The target is an ABM domain-containing protein from Alteromonadales bacteria.

Target sequence: MFIVMIEFVVKEGCEKQFIEKWTKVTQGIYLFKGALGSRLHRNENGELIAYAQWPNRETWEKSNEIVMSEHYEEERKLMFDALNVEETKIIYKMEIEKDYLQIRAF

The starting design is a 93-residue minibinder: SLLEKYRQIRQAYLQALKIAGKLESEPVSYDRILEVLPIPDEDIKEAIKQQKKRIKELIKKADPEAKKKIRELLQILVDEGYLDEDDGFFDDQ

Folding the sequences together gives this model.
Amino acid sequence: MFIVMIEFVVKEGCEKQFIEKWTKVTQGIYLFKGALGSRLHRNENGELIAYAQWPNRETWEKSNEIVMSEHYEEERKLMFDALNVEETKIIYKMEIEKDYLQIRAF
Amino acid sequence: SLLEKYRQIRQAYLQALKIAGKLESEPVSYDRILEVLPIPDEDIKEAIKQQKKRIKELIKKADPEAKKKIRELLQILVDEGYLDEDDGFFDDQ
């Protein structure tokens, strides 16, 4: 399983817009691009960090070639409008080495 | 429902990835993201089409033993009404 962690640098006053649009875009990525889910975190400095999981690196690499439905692509543009795109970056690209996470507690 | 059809096809794709050696760990999340916001039926239909495309590409690249096991899995979905035999999963040698 392939893991991508993204640091988002959000424009001042735009955090509510970013999180709202990120949620819709995350739904589109899950539906269309073969992603396995994502979690949005706030670190100790208050910065927004996404954890995103993919089946493998190939699926993640090919995801750039997949166009989502128009309204998801429009939401993606609005999400980017809330970002300082030049400073927003992927901070980690990782393969799972060992996996002992509990998948279901129920 | 159309969303349940998507879920079943998605789950079959994940199992096919495991059979083909392309996924070795279980995902950490539920598919809650499908429920947090409304999804138009047209978007679900398009997502299903994309998922079928990924399954077909996986079958084409799979070795003969993996291909056979994946097709056995997909036949179960055909029998349950989630896939159609005409979807092109069974056509190549």
């Amino acid at each position: 399983m392939f893991i991508v962690m993204i640091e988002f640098v959000v424009k001042e006053g735009c955090e509510k817009q970013f999180i709202e649009k990120w949620t819709k875009v995350t739904q589109g990525i899950y539906l269309f691009k073969g992603a396995l889910g994502s979690r949005l975190h706030r670190n100790e400095n208050g910065e927004l960090i996404a954890y995103a999981q993919w089946p493998n690196r190939e699926t993640w690499e090919k995801s750039n070639e997949i166009v989502m439905s128009e309204h998801y692509e429009e939401e993606r543009k609005l999400m980017f409008d809330a970002l300082n795109v030049e400073e927003t970056k992927i901070i980690y690209k990782m393969e799972i080495e060992k996996d002992y996470l509990q998948i279901r507690a129920f | 429902s159309l969303l349940e059809k998507y879920r079943q096809i998605r789950q079959a794709y994940l199992q096919a990835l495991k059979i083909a050696g392309k996924l070795e760990s279980e995902p950490v999340s539920y598919d809650r993201i499908l429920e947090v916001l409304p999804i138009p039926d047209e978007d679900i239909k398009e997502a299903i089409k994309q998922q079928k495309k990924r399954i077909k590409e996986l079958i084409k690249k799979a070795d003969p033993e993996a291909k056979k096991k994946i097709r056995e899995l997909l036949q179960i979905l055909v029998d349950e009404g989630y896939l159609d035999e005409d979807d092109g999963f069974f056509d190549d040698q």

The site centres on a target helix bearing Gln27, Tyr30, Leu31 and Phe32. It extends to the target's Ala35 to Ser38 segment and to patches around Pro55 and from Ile66 to Tyr72. All structures and binding outcomes here are computer predictions, not measurements. Each mutant is built on and compared with the best design so far, called the working design, and every swap is in the binder.

## Mutant 1

Problem: What does Arg10Lys/Lys61Glu do to the starting design?

Solution: It is expected to enhance affinity and becomes the working design. In binder helix 1, Lys10 keeps arginine's hydrogen bonds to the backbone of target Tyr30 and Ala35, losing the one to the Tyr30 side chain. Binder Leu14 gains contact with target Leu36. In helix 3, Glu61 replaces a salt bridge to target Glu58 with a like-charge pairing, so the contacts do not readily explain the gain.

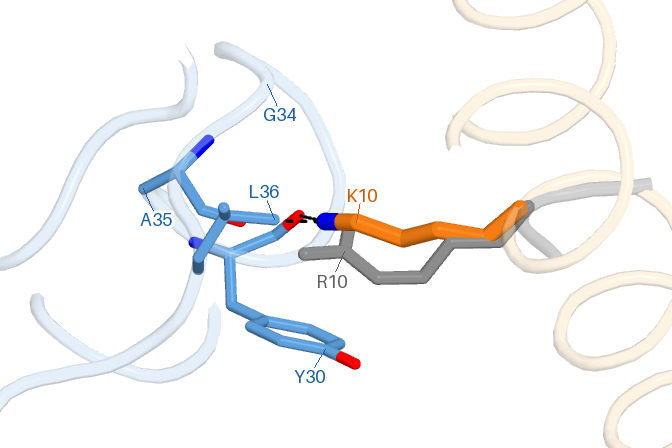
Arg10Lys, with the old side chain gray, the new one orange, and target Tyr30, Gly34, Ala35 and Leu36 blue. In every panel, a dashed line is a polar contact in that particular model; the description keeps to bonds found in a majority of the models.

## Mutant 2

Problem: How does Leu14Trp/Ala47Ile/Arg54Thr fare?

Solution: It underperforms badly in silico, with no reliable bound arrangement. Previously, binder Leu14 touched target Leu36, Ala47 sat against target Leu31 and Phe32, and Arg54 hydrogen-bonded to that phenylalanine's backbone. Added bulk at 14 or 47 may crowd the interface, but no single swap can be blamed.

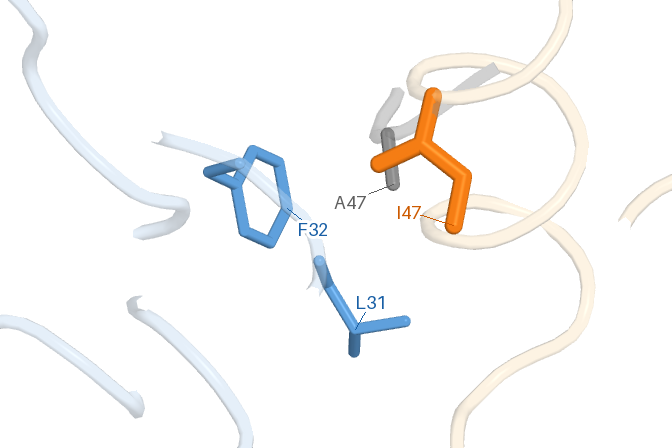
Ala47Ile beside target Leu31 and Phe32.

## Mutant 3

Problem: What follows from Glu24Ala/Leu34His?

Solution: The modelled interaction gets much weaker. Leu34 in binder helix 2 lay against target Tyr30 and Leu31, whereas the more polar histidine makes no lasting contact. Binder Glu24 only grazed target Met1, so losing the leucine's hydrophobic packing is the likelier cause.

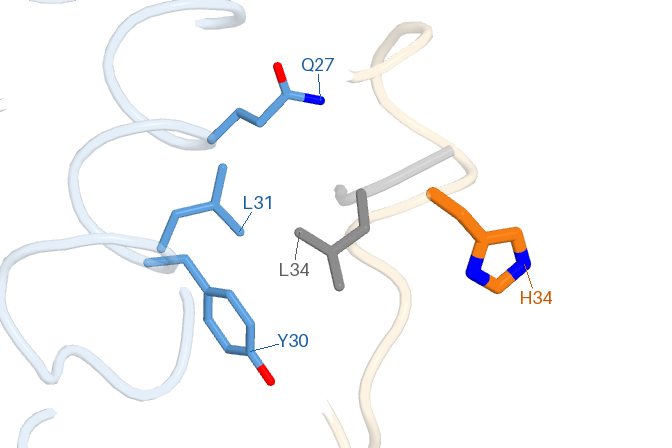
Leu34His near target Gln27, Tyr30 and Leu31.

## Mutant 4

Problem: How does Pro27Val/Ala47Tyr/Arg54Met affect the complex?

Solution: It is predicted to destabilize the complex severely, and the binder cannot be placed with confidence. The swaps remove a rigid loop proline that rested on target Leu36 and the arginine that bonded to the backbone of target Phe32. Binder position 47 is again enlarged, suggesting limited room there.

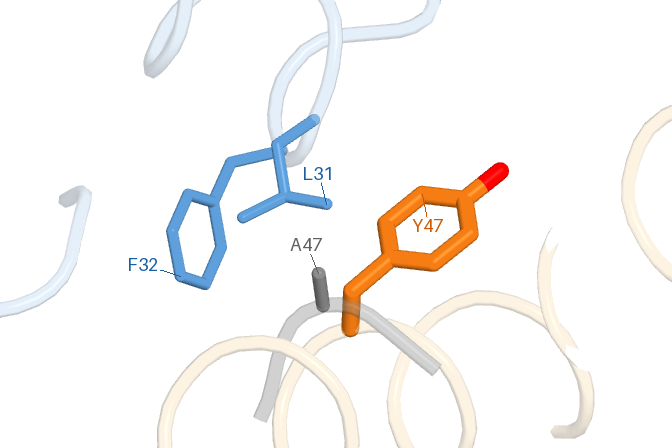
Ala47Tyr with target Leu31 and Phe32.

## Mutant 5

Problem: What is the effect of Leu23Ala/Arg54Tyr?

Solution: The pair is predicted to be tolerated, with no clear gain, and is not adopted. Binder Ala23 loses most of leucine's contact with target Pro55. Tyr54 hydrogen-bonds to the backbone of target Phe32 and Lys33 and leans on Lys33 and Ile66, so loss and gain may cancel.

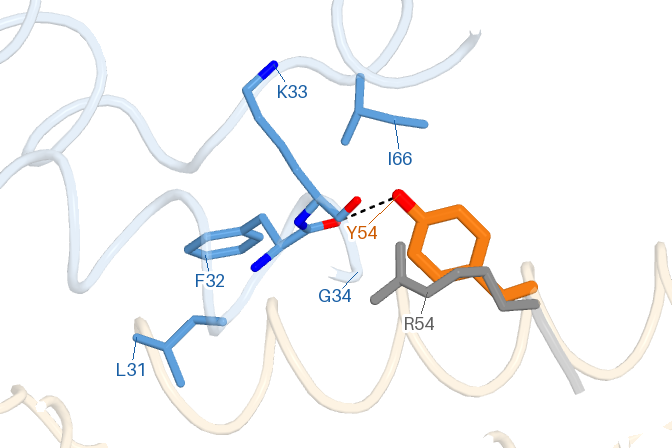
Arg54Tyr near target Phe32, Lys33 and Ile66.

## Mutant 6

Problem: How does Tyr6Phe/Leu37His/Glu46Leu compare?

Solution: It outperforms the working design in silico, and all three swaps are carried forward. Binder Phe6 gives up hydrogen bonds to the backbone of target Tyr30 and Leu31 but lies against both residues. His37 keeps the loop's contacts with target Lys24 and Gln27, while binder Val36 takes over at target Thr23. Leu46 offers target Phe32 a nonpolar neighbour in place of a charged one, plausibly a better match, though no swap's share is isolated.

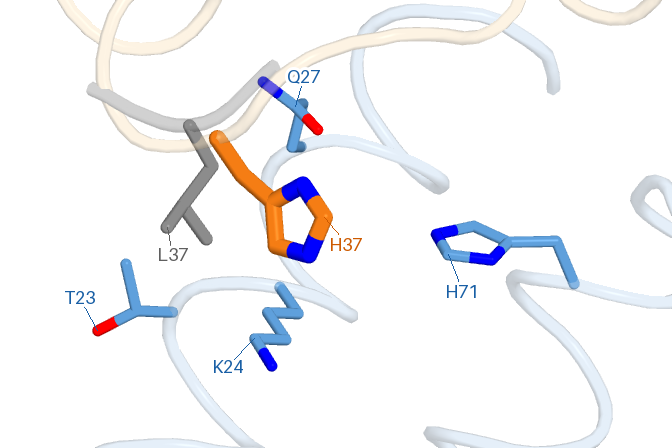
Leu37His among target Thr23, Lys24, Gln27 and His71.

## Mutant 7

Problem: What happens with Lys22Met/His37Pro/Gln50Tyr?

Solution: These swaps are expected to reduce affinity. Binder Met22 cannot keep lysine's salt bridge to target Glu58. Pro37 retains the backbone bond to target Gln27, and Tyr50 adds contacts with target Phe32 and Val67. However, binder Leu34 and Val36 lose target Leu31 and Thr23 respectively, perhaps because proline shifts the end of helix 2.

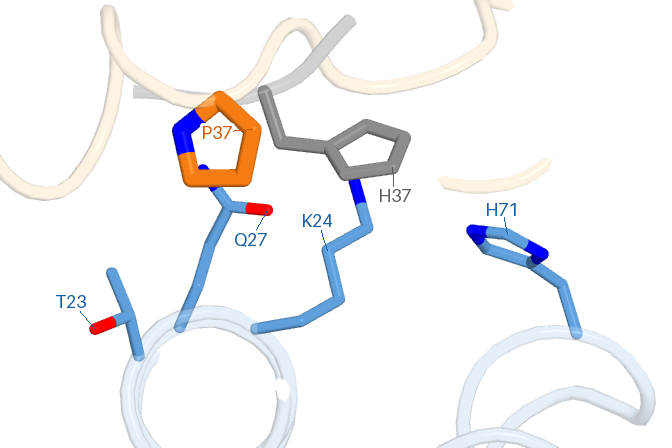
His37Pro beside target Thr23, Lys24 and Gln27.

## Mutant 8

Problem: Where does Lys10Tyr/Val28Gly/Arg54Met leave the interaction?

Solution: Its modelled strength is about the same, so the working design stays. Binder Tyr10 still touches target Tyr30 and bonds to the Ala35 backbone, and binder Val28 had little contact to lose. Met54 exchanges the hydrogen bond to target Phe32 for packing against Lys33, suggesting that this bond is replaceable.

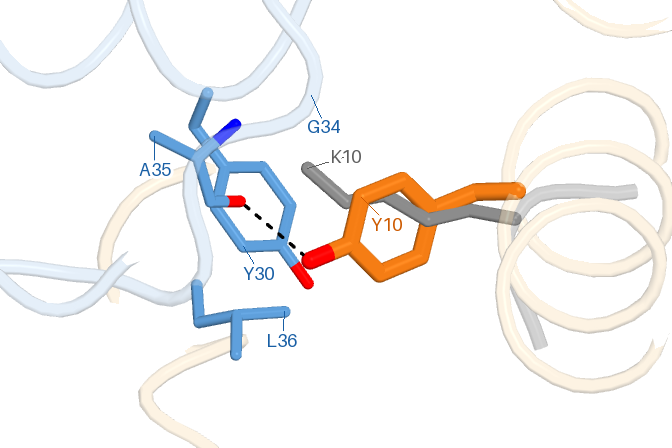
Lys10Tyr with target Tyr30, Gly34, Ala35 and Leu36.

## Mutant 9

Problem: What does Lys10Phe/Ser25Glu do?

Solution: The pair is predicted to be damaging. Binder Phe10 contacts target Tyr30, Gly34 and Leu36, but its side chain cannot donate hydrogen bonds to the target backbone. In the binder loop, Glu25 loses serine's contact with target Met1. Either loss could matter.

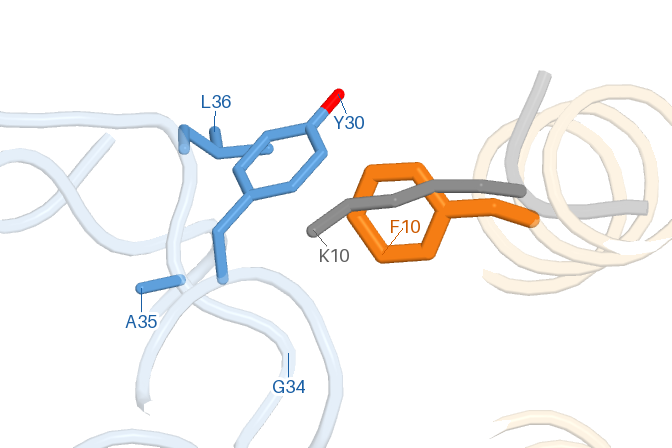
Lys10Phe near target Tyr30, Gly34, Ala35 and Leu36.

## Mutant 10

Problem: How does Lys10Met/Leu23Asp/Ala47Ile perform?

Solution: A large drop in affinity is expected. Binder Met10 loses the hydrogen bonds to the target backbone, and charged Asp23 only skims target Pro55. Ile47 still meets target Leu31 and Phe32, but binder Phe6 and Leu34 each lose part of their contact with that helix, as though the branched side chain props the surfaces apart.

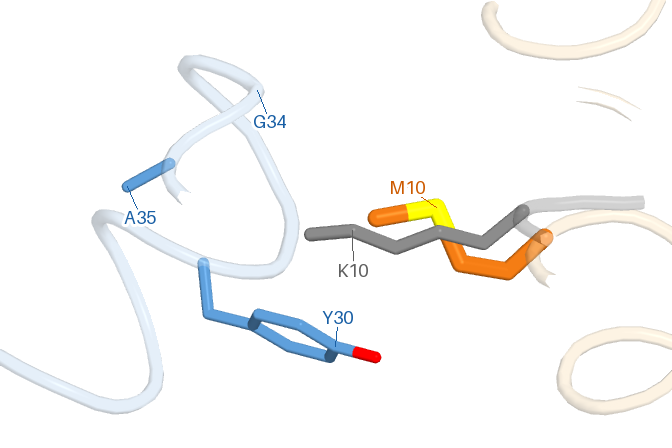
Lys10Met beside target Tyr30, Gly34 and Ala35.

## Mutant 11

Problem: What results from Leu34His/Glu35Ala/Arg54Leu?

Solution: The modelled interaction gets weaker. Binder His34 again fails to replace leucine against target Tyr30 and Leu31, and Leu54 loses the hydrogen bond to target Phe32 without gaining firm packing. Binder Glu35 hardly reached the target, so its removal probably matters least.

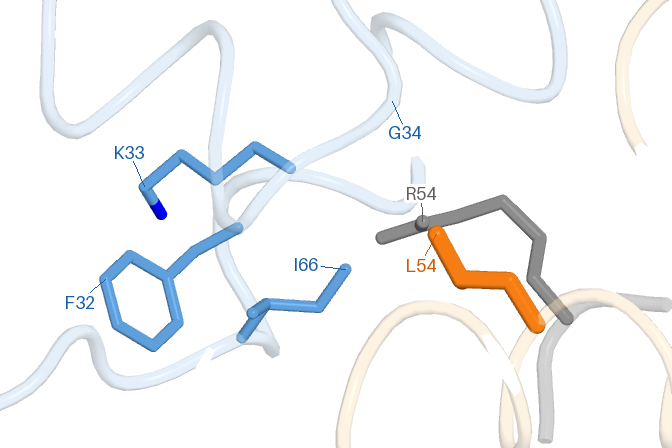
Arg54Leu with target Phe32, Lys33, Gly34 and Ile66.

## Mutant 12

Problem: How does the complex respond to Ile39Tyr/Asp43Gln/Gln50Trp?

Solution: Strong destabilization is predicted. Binder Tyr39 keeps target Gln27 but loses Leu31, and Trp50 moves from target Ile66 to Phe32. Gln43 preserves the hydrogen bond to target Ser69, though without aspartate's charge. The two bulky rings may fit poorly, but the contacts do not fully explain so large a drop.

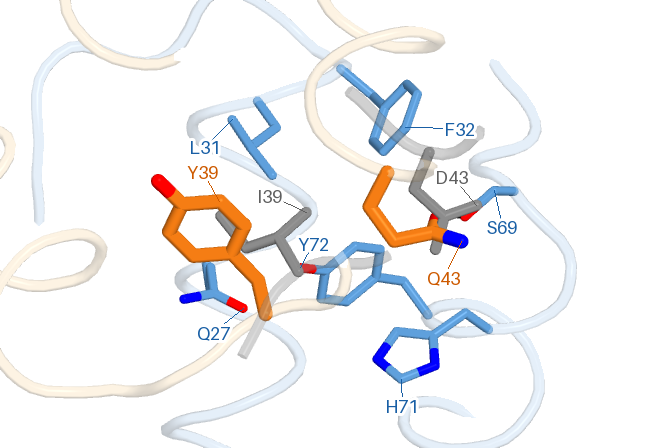
Asp43Gln and Ile39Tyr near target Gln27, Leu31, Ser69 and Tyr72.

## Mutant 13

Problem: What comes of Phe6Ile/Lys22Tyr/Val28Arg?

Solution: In silico, it underperforms by a wide margin. Binder Ile6 loses target Tyr30 and only brushes Leu31, Tyr22 forfeits the salt bridge to target Glu58, and binder Lys10 shifts a hydrogen bond from target Ala35 to Leu31. Arg28 gains a salt bridge to target Asp99, apparently too little to compensate.

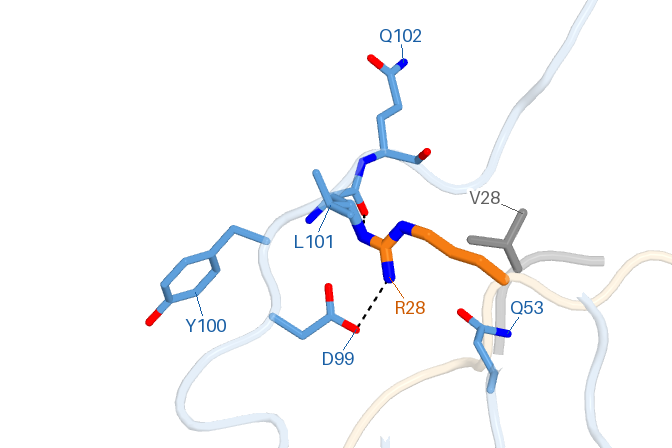
Val28Arg beside target Gln53, Asp99 and Leu101.

## Mutant 14

Problem: How does Phe6Tyr/Gln50Tyr fare?

Solution: Predicted affinity is essentially unchanged, and neither swap is kept. Binder Tyr6 restores hydrogen bonds to the backbone of target Tyr30 and Leu31 but stops packing against Tyr30. Tyr50 holds target Ile66, adds Phe32 and bonds to the Val67 backbone. Either ring seems acceptable at position 6, unless the swaps offset each other.

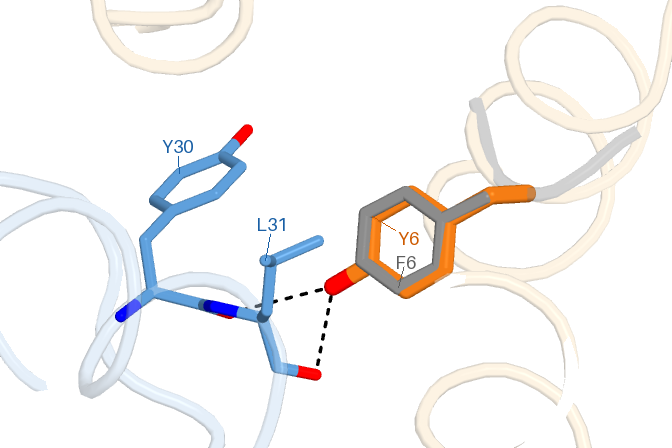
Phe6Tyr with target Tyr30 and Leu31.

## Mutant 15

Problem: What is the outcome of Tyr30Phe/Arg54Pro?

Solution: It is predicted to destabilize the complex. At the binder's own position 30, phenylalanine retains tyrosine's contacts with target Leu36, Gly37 and Ser38. Pro54 is the likelier cause, since it loses the bond to target Phe32 and may distort binder helix 3.

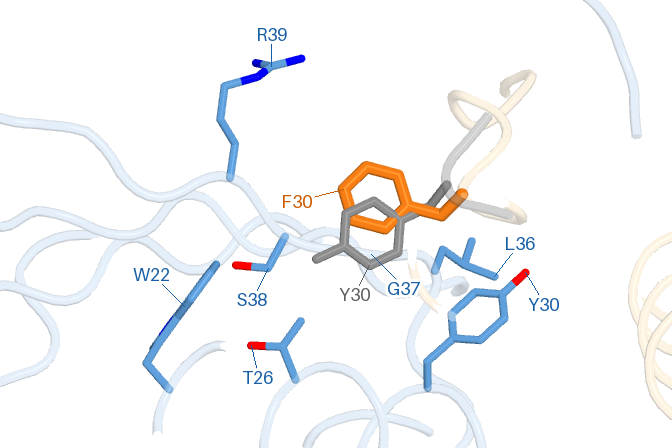
Binder Tyr30Phe among target Tyr30, Leu36, Gly37 and Ser38.

## Mutant 16

Problem: What does Lys10Met/His37Asp/Arg54Asp do to binding?

Solution: It is expected to reduce affinity. Binder Asp37 gains a salt bridge to target Lys24, and binder Glu57 and Glu61 pair with target Lys62. Yet Met10 and Asp54 give up hydrogen bonds to the backbone of target Tyr30, Ala35 and Phe32, which may outweigh the new charge pairs.

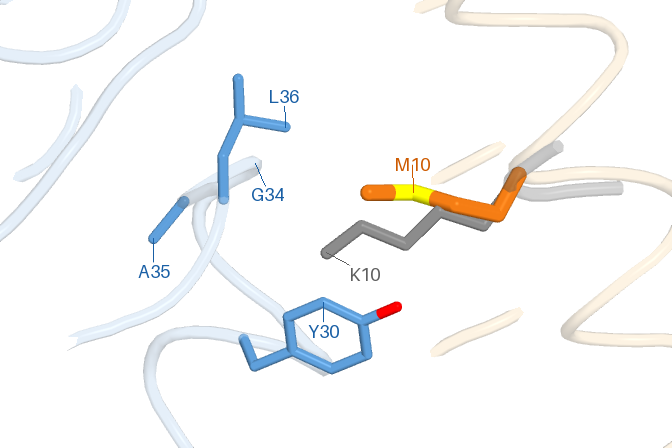
Lys10Met near target Tyr30, Gly34, Ala35 and Leu36.

## What this target wants

The best design is mutant 6, which carries Tyr6Phe/Arg10Lys/Leu37His/Glu46Leu/Lys61Glu. It far outperforms the start in silico, and its interface is predicted with confidence.

Final sequence: SLLEKFRQIKQAYLQALKIAGKLESEPVSYDRILEVHPIPDEDIKLAIKQQKKRIKELIKEADPEAKKKIRELLQILVDEGYLDEDDGFFDDQ

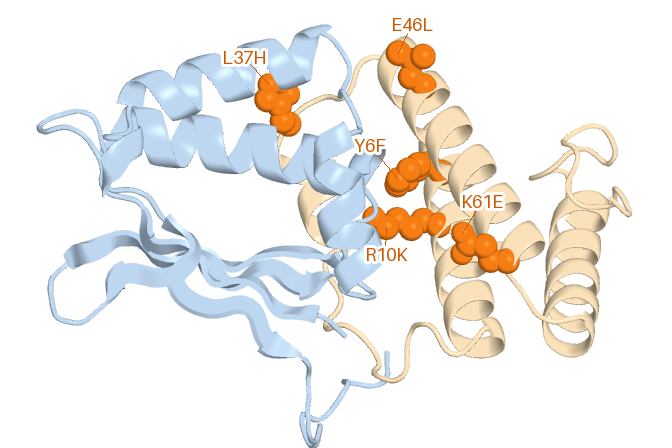
The final complex, with the target pale blue, the binder pale orange and side chains that differ from the start as orange spheres.

Because swaps always came in groups, lessons about single positions are inferences. The predictions favor hydrophobic cover over target Tyr30, Leu31 and Phe32, supplied by an aromatic ring at binder position 6 together with Leu34, Ile39, Leu46 and a small Ala47. At binder position 10 they favor a hydrogen-bond donor that reaches the backbone of target Ala35, such as lysine or tyrosine. Position 54 seems to need real contact with target Phe32 or Lys33, which arginine, tyrosine or methionine can provide. At the edge, the predictions favor keeping binder Lys22 paired with target Glu58.

On the same evidence, a binder should avoid bulk at 47, histidine at 34, side chains that cannot hydrogen-bond at 10, and proline or other residues that lose touch at 54. New peripheral salt bridges do not appear to make up for lost contacts on the central target helix.